Mutations in a minibinder against a nascent polypeptide-associated complex protein

The target, nascent polypeptide-associated complex protein from Nitrososphaerota: MMYPGNRNYRRMAGRMGMDMKEIPEVTEVVIRTADRELVITKPVVNEVESKENTTFVVVADGYEEREVEKPQFSEDDVDIVCLKTGVDRDRAVAALTECEGEVATAIVRLASG

The starting 63-residue minibinder: NGKPLSEMTPEELAALLDEIYRELERIKAAGLESEEKRRAFRALRPYFAIVFTVWQHAVPKAQ

Predicted complex (target, then binder):
Amino acid sequence: MMYPGNRNYRRMAGRMGMDMKEIPEVTEVVIRTADRELVITKPVVNEVESKENTTFVVVADGYEEREVEKPQFSEDDVDIVCLKTGVDRDRAVAALTECEGEVATAIVRLASG
Amino acid sequence: NGKPLSEMTPEELAALLDEIYRELERIKAAGLESEEKRRAFRALRPYFAIVFTVWQHAVPKAQ
């Protein structure tokens, strides 16, 4: 048997003071904390606006947890790499990222390549 | 009873949505004059939204 479609349920919600809108084509939702990320792929996401609040409802099969990639180097470190090698900031950042923030290693890598 | 939403069929989820909506209608028709009724109404509305979103996830998308 057929059951009510999305439009009917959205209308029902509206009669009760909830303006529900689907956020279409969401590929992922990321919940970032100080030291990790919860990555939710292929979710269904509804935005629910009411008089009291705005709520996002996220439904998916599961999620992945990963560590937040914190910079392991400072802006000063980037400046040092730029100064010593002559590369632009983007290349210096990329090298420092590959070298886990080790300035000397980044300089050597950039000089040899 | 106590069945997780993730284990419900689309038909079961639709029946639950209808049940929640009828309860919302009943509370609204009786009047939102007591704190108990206002609390119930405030709790059931987000529950409706959650069950609806689970329903959307469970129902295959049409072309």

The site combined a methionine-rich target helix, bearing Tyr9, Met12 and Met16, with strands displaying Val44, Asn46, Val57 and Val59. The binder's first helix lay against the target helix, and its second spanned both surfaces. All structures and outcomes here were computed, not measured.

The first variant changed leucine 24 to valine and arginine 45 to isoleucine. Both originals touched target Met16, and Arg45 also bonded to its backbone, touched Met18 and paired with Glu52. The model judged binding less likely. Val24 still reached Met16 but Ile45 kept only Met18, perhaps surrendering polar bonds without compensating packing.

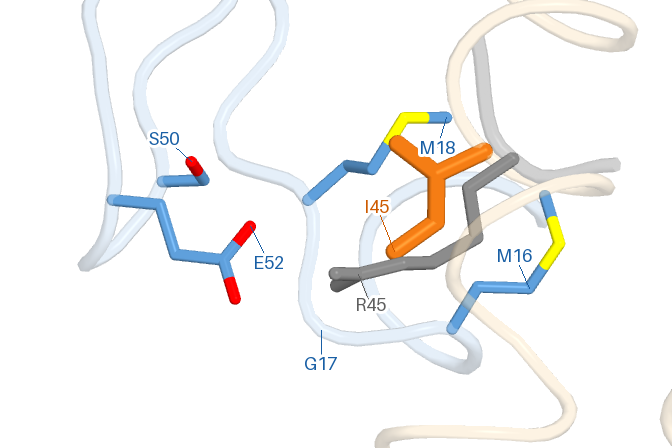
Arginine 45 to isoleucine near target Met16, Met18 and Glu52, with the old side chain gray, the new orange and the target blue. Each close-up shows one of several predicted models, with close polar atoms joined by dashes; only those that persist from model to model count as bonds in the text.

Next came tyrosine 21 to leucine, tryptophan 55 to tyrosine and lysine 61 to arginine. On the target, Tyr21 had contacted Met12, Arg15 and Met16, Trp55 had covered Tyr3, Gly5 and Tyr9, and Lys61 had paired with Glu22. Predicted binding was about unchanged, and the incumbent stayed. The salt bridge disappeared, but Leu21 met target Tyr9 and Met12 and Tyr55 retained both tyrosines, apparently an even trade.

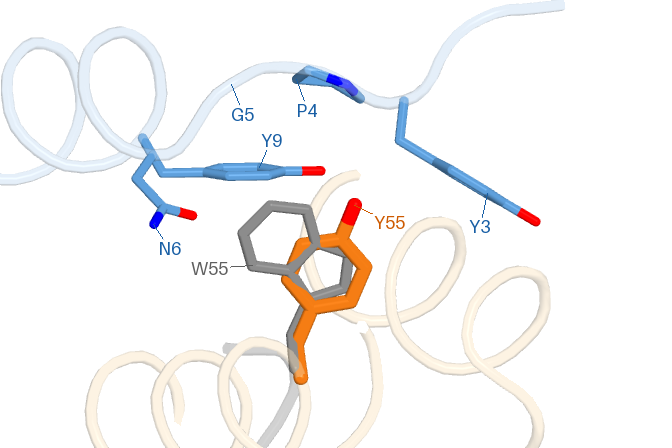
Tryptophan 55 to tyrosine, beside target Tyr3 and Tyr9.

Aspartate 18 to isoleucine accompanied phenylalanine 52 to serine and histidine 57 to asparagine. Asp18 had grazed target Met12, Phe52 had nestled among Asn6, Tyr9, Arg10 and Met20, and His57 had covered Val44, Val59 and Ala60. Modelled binding became far less likely. No reliable pose emerged, plausibly because two packing rings were removed together.

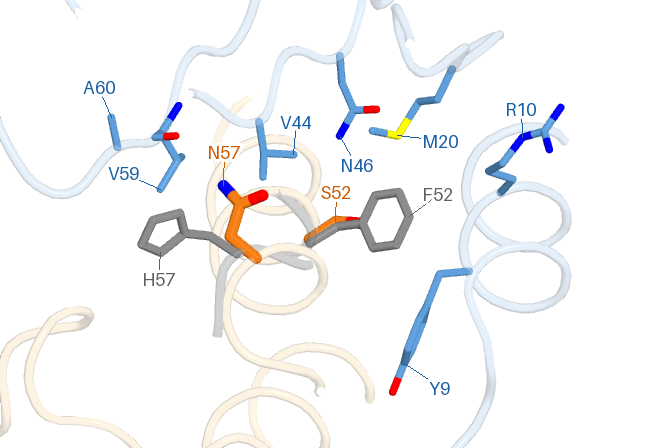
Histidine 57 to asparagine and phenylalanine 52 to serine, overlaid on the earlier pose near target Tyr9 and Val44.

Leucine 17 to histidine altered a residue resting on target Tyr9. This alone made binding far less likely, by the model. The binder could not be placed confidently, suggesting that this arrangement needed a nonpolar partner for the tyrosine ring.

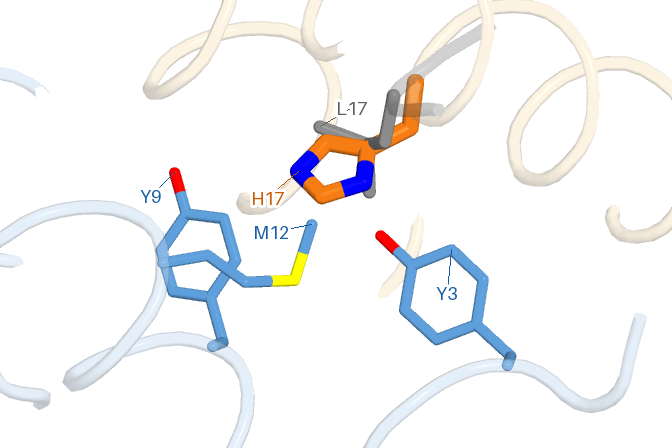
Leucine 17 to histidine, near target Tyr9.

Another variant combined phenylalanine 48 to leucine, valine 54 to glutamate and lysine 61 to tyrosine. Phe48 had touched target Met12, Ala13 and Met18, while the other two met target Val59 and Glu22 respectively. The predicted chance of binding fell sharply. The pose was uncertain, and lost packing, a charge beside valine or the missing salt bridge could each be responsible.

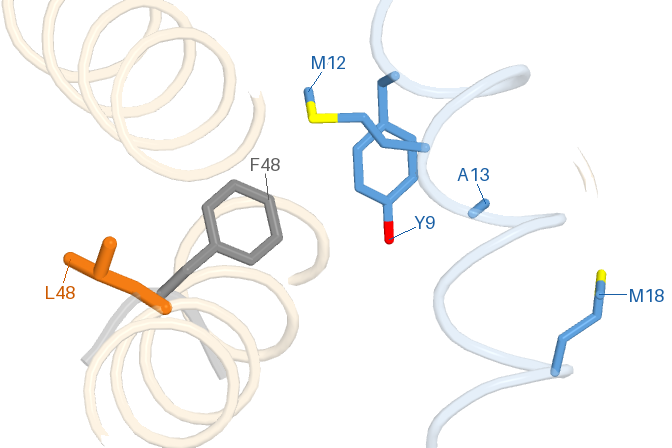
Phenylalanine 48 to leucine, near target Met12 and Met18.

Proline 10 to alanine, at a glancing contact with target Tyr3, was paired with phenylalanine 48 to valine, amid the target methionines. Binding was far less likely in the model. With no trustworthy pose again, suspicion fell on losing Phe48, though neither variant isolated it.

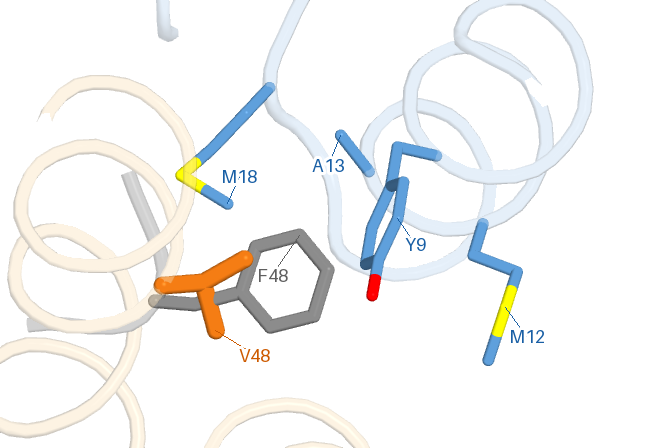
Phenylalanine 48 to valine, near target Met12 and Met18.

Lysine 28 to glutamate came with proline 46 to methionine. Lys28 had bonded to the backbone of target Arg15, and Pro46 had scarcely reached Met18. The model found this variant more likely to bind, and it became the incumbent. Glu28 only brushed target Met16, whereas Met46 reached Thr55. Added packing and removing a proline from a helix may both have helped, but the mutations were not separated.

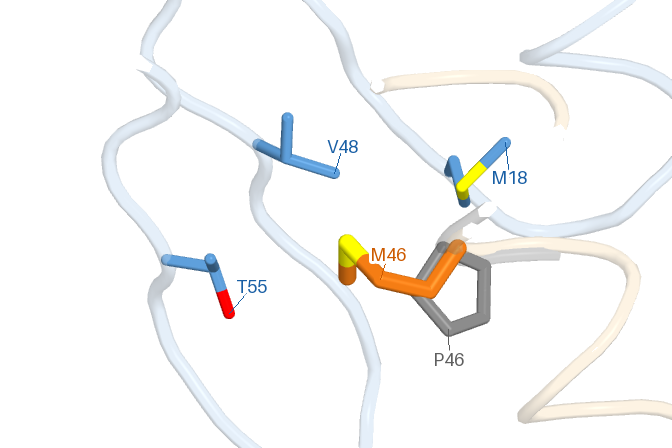
Proline 46 to methionine, near target Met18 and Thr55.

Arginine 45 to leucine then replaced the residue contacting target Met16, Met18 and Glu52. The predicted likelihood of binding rose, and the mutation was kept. The pose shifted, with Leu45 among target Tyr9, Met12, Ala13, Met16 and Met18, its backbone hydrogen-bonded to Tyr9. Binder Leu17 left Tyr9, and Glu28 now paired with target Arg11 and Arg15. Leucine probably suited this greasy cluster; the earlier isoleucine differed in both branching and accompanying mutations.

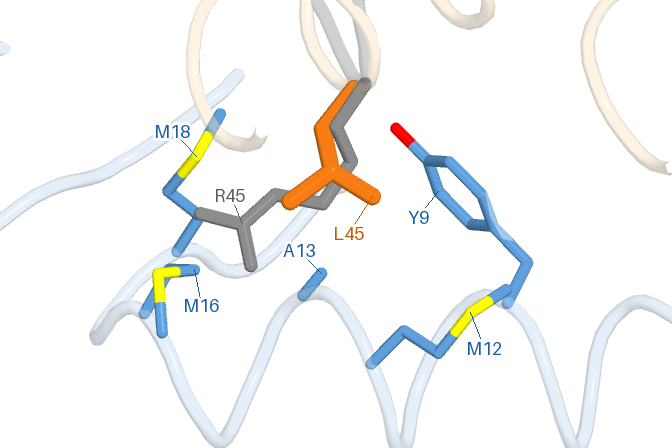
Arginine 45 to leucine near target Tyr9, Met12 and Met16, with the old binder overlaid on the new pose.

Alanine 15 to glycine and tyrosine 21 to threonine followed. Ala15 had no lasting contact, while Tyr21 touched target Gly5, Asn8 and Met12. The prediction hardly moved, so neither was retained. Thr21 made only faint contacts, perhaps offset by new hydrogen bonds from binder Asp18 and Glu25 to target Tyr3 and Asn8.

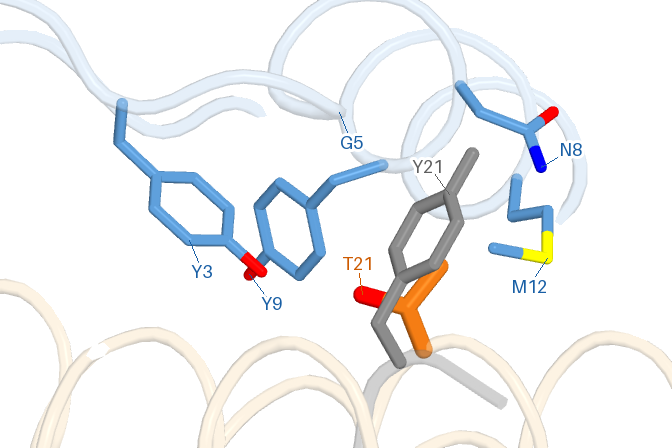
Tyrosine 21 to threonine, near target Asn8 and Met12.

Phenylalanine 41 to arginine replaced a ring lying against target Met12 and Met16. By the model, this variant was far less likely to bind. Arg41 merely grazed Met16, and Glu28 lost its bridge to target Arg11. The methionines probably accommodated a charge poorly.

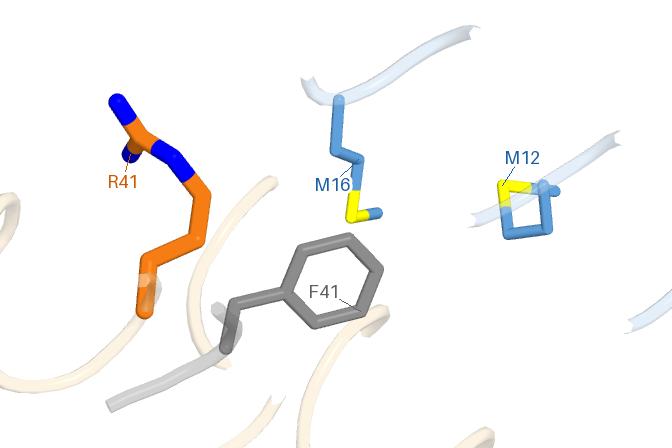
Phenylalanine 41 to arginine, beside target Met12 and Met16.

Histidine 57 to phenylalanine changed a ring that covered target Val44, Val59 and Ala60 and hydrogen-bonded to Asp61. Modelled binding was about as likely, leaving the incumbent in place. Phe57 touched all four without that bond, suggesting that packing mattered more.

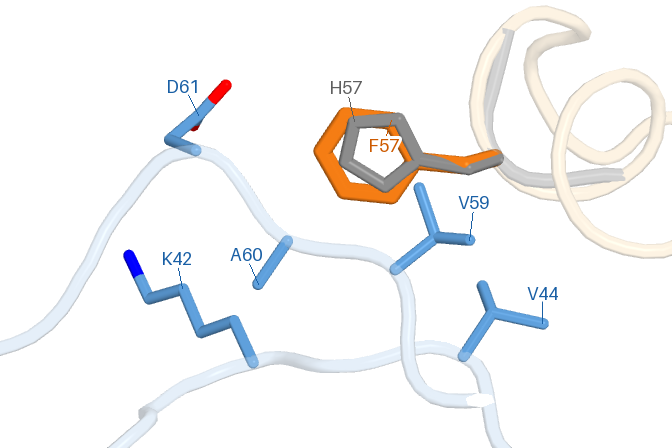
Histidine 57 to phenylalanine, near target Val44, Val59 and Asp61.

The next variant carried arginine 42 to histidine, phenylalanine 48 to tyrosine and alanine 49 to leucine. Arg42 had touched target Met16 and Met18, with Phe48 on Tyr9 and Ala49 on Met20. Binding was predicted to be less likely. His42 lost Met16, Tyr48 kept Tyr9, and Leu49 added target Asn46, Val48 and Val57. The lost contact or crowding at the strands may have outweighed those additions.

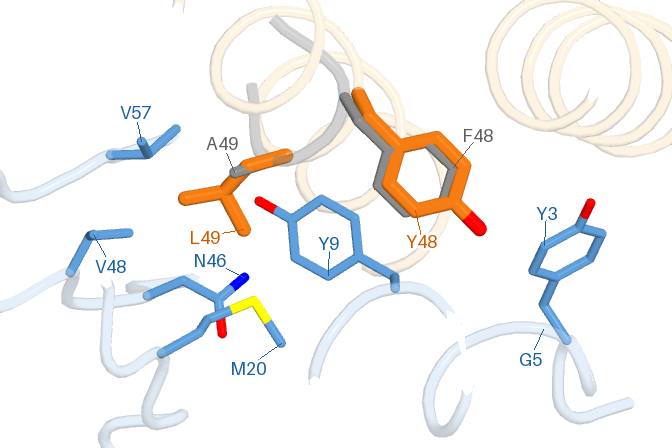
Alanine 49 to leucine and phenylalanine 48 to tyrosine, near target Tyr9 and Met20.

Aspartate 18 to asparagine joined glutamate 28 to lysine and arginine 38 to lysine. Asp18 had no steady partner, Glu28 bridged target Arg11 and Arg15, and Arg38 touched Met16. The computed chance of binding dropped. Asn18 made only slight contacts, Lys38 none, and Lys28 held just the Arg15 backbone as the pose shifted and some starting contacts returned. Reversing the charge beside two arginines seemed the likeliest cause.

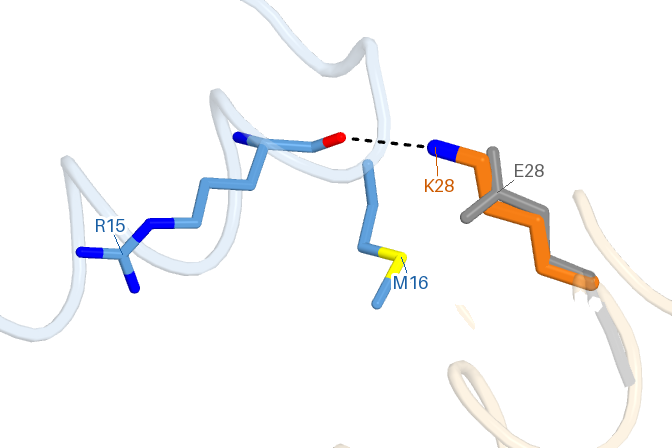
Glutamate 28 to lysine near target Arg15 and Met16, with the old binder overlaid on the new pose.

Then came phenylalanine 41 to methionine, histidine 57 to phenylalanine and proline 60 to arginine. Phe41 lay on target Met12 and Met16, His57 covered the patch around target Val59, and Pro60 had no regular partner. The model rated binding more likely, and all three entered the incumbent. Met41 and Phe57 preserved the packing, while Arg60 paired with target Glu22 and binder Lys61 with target Asp61. Since Phe57 alone had been neutral, the salt bridges were a plausible explanation, although Met41 may have contributed.

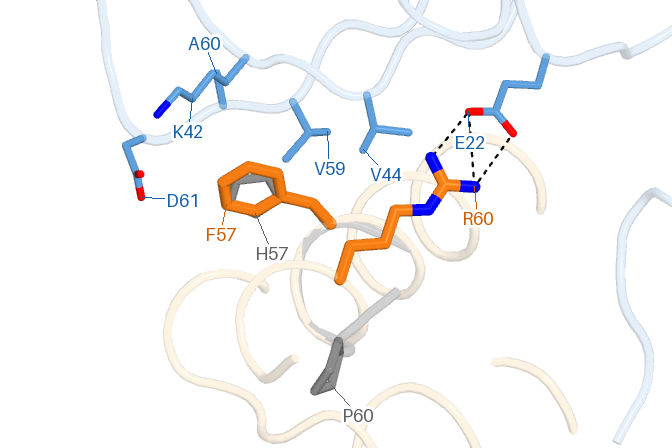
Histidine 57 to phenylalanine and proline 60 to arginine, near target Glu22, Val59 and Asp61.

Leucine 17 to tryptophan changed a position now without steady target contact. The variant was less likely to bind, by the model. Trp17 found no partner either, so the contacts did not explain this.

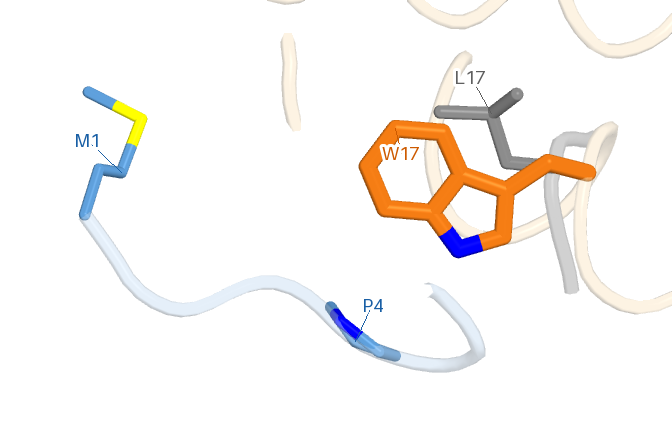
Leucine 17 to tryptophan, with target Met1 and Pro4.

Leucine 24 to glutamine was combined with leucine 32 to phenylalanine and phenylalanine 52 to glycine. Leu24 had touched target Tyr9 and Met12, Leu32 had skimmed Arg15 and Met16 from a binder loop, and Phe52 had met Tyr3, Pro4 and Met20. Predicted binding became far less likely. Gln24 moved to target Met16, Phe32 made no lasting contact and Gly52 only brushed Tyr9. Lost hydrophobic packing and a helix-loosening glycine could both have hurt.

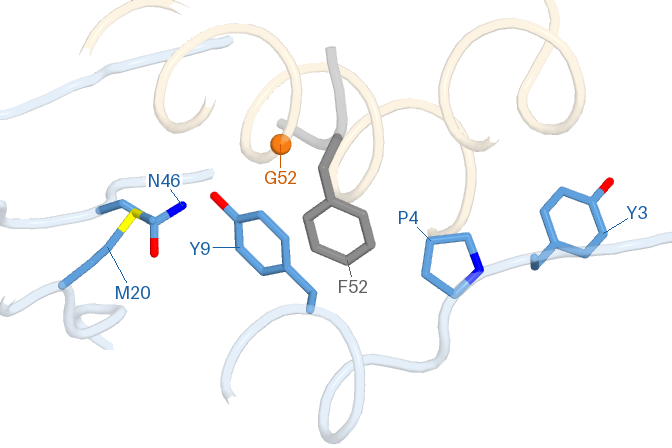
Phenylalanine 52 to glycine, near target Tyr3, Pro4 and Met20.

Aspartate 18 to phenylalanine came with threonine 53 to tryptophan and phenylalanine 57 to tyrosine. Asp18 lacked a partner, Thr53 bonded to target Asn46 amid Val44, Val57 and Val59, and Phe57 covered the adjoining patch. The model considered binding less likely. Phe18 stayed unengaged and Tyr57 added hydrogen bonds to target Asp61. Trp53 kept Asn46 but reached toward Met20, and binder Gln56 lost target Val44 and Asn46, suggesting that the bulky ring disturbed its neighbor.

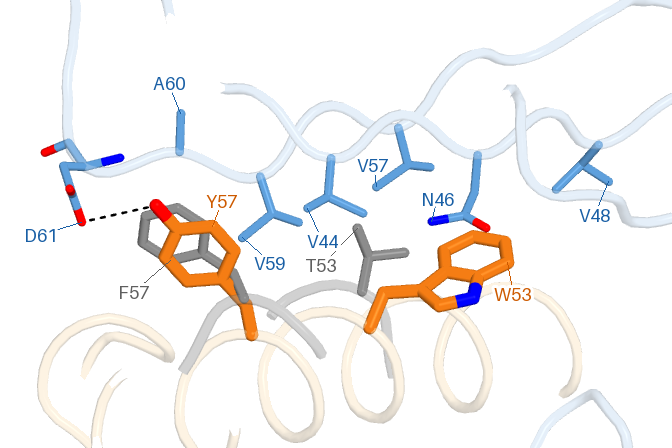
Threonine 53 to tryptophan and phenylalanine 57 to tyrosine, near target Asn46, Val57 and Asp61.

Threonine 53 to serine removed a methyl group from the residue between target Asn46 and the three valines. The predicted outcome was much the same, and the incumbent stood. Ser53 retained the Asn46 bond and touched only Val57 of the valines, so the methyl appeared dispensable.

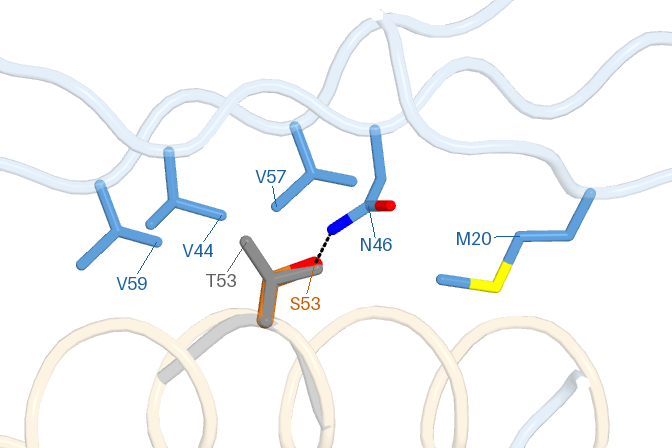
Threonine 53 to serine, near target Asn46 and Val57.

The best design carried Glu28, Met41, Leu45, Met46, Phe57 and Arg60, and by the model was far more likely to bind than the start.

Its sequence: NGKPLSEMTPEELAALLDEIYRELERIEAAGLESEEKRRAMRALLMYFAIVFTVWQFAVRKAQ

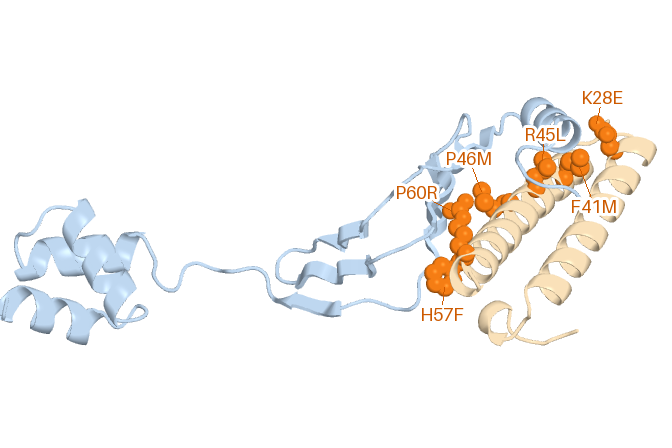
The final complex, with the target pale blue, the binder pale orange and side chains that differ from the start as orange spheres.

The predictions favored a hydrophobic binder face against the target's tyrosines and methionines: leucine at 45, nonpolar residues at 24, 41 and 46, and probably phenylalanines at 48 and 52. Over the strands they favored a small hydroxyl residue at binder position 53 for target Asn46, and a ring at 57 for the valines. Around the edge they favored complementary charges, with binder Glu28 facing target Arg11 and Arg15, and binder Arg60 and Lys61 facing target Glu22 and Asp61. They argued against arginine at 41 and, less certainly because mutations came together, against shrinking 48 or 52, enlarging 49 or 53, or returning a positive charge to 28.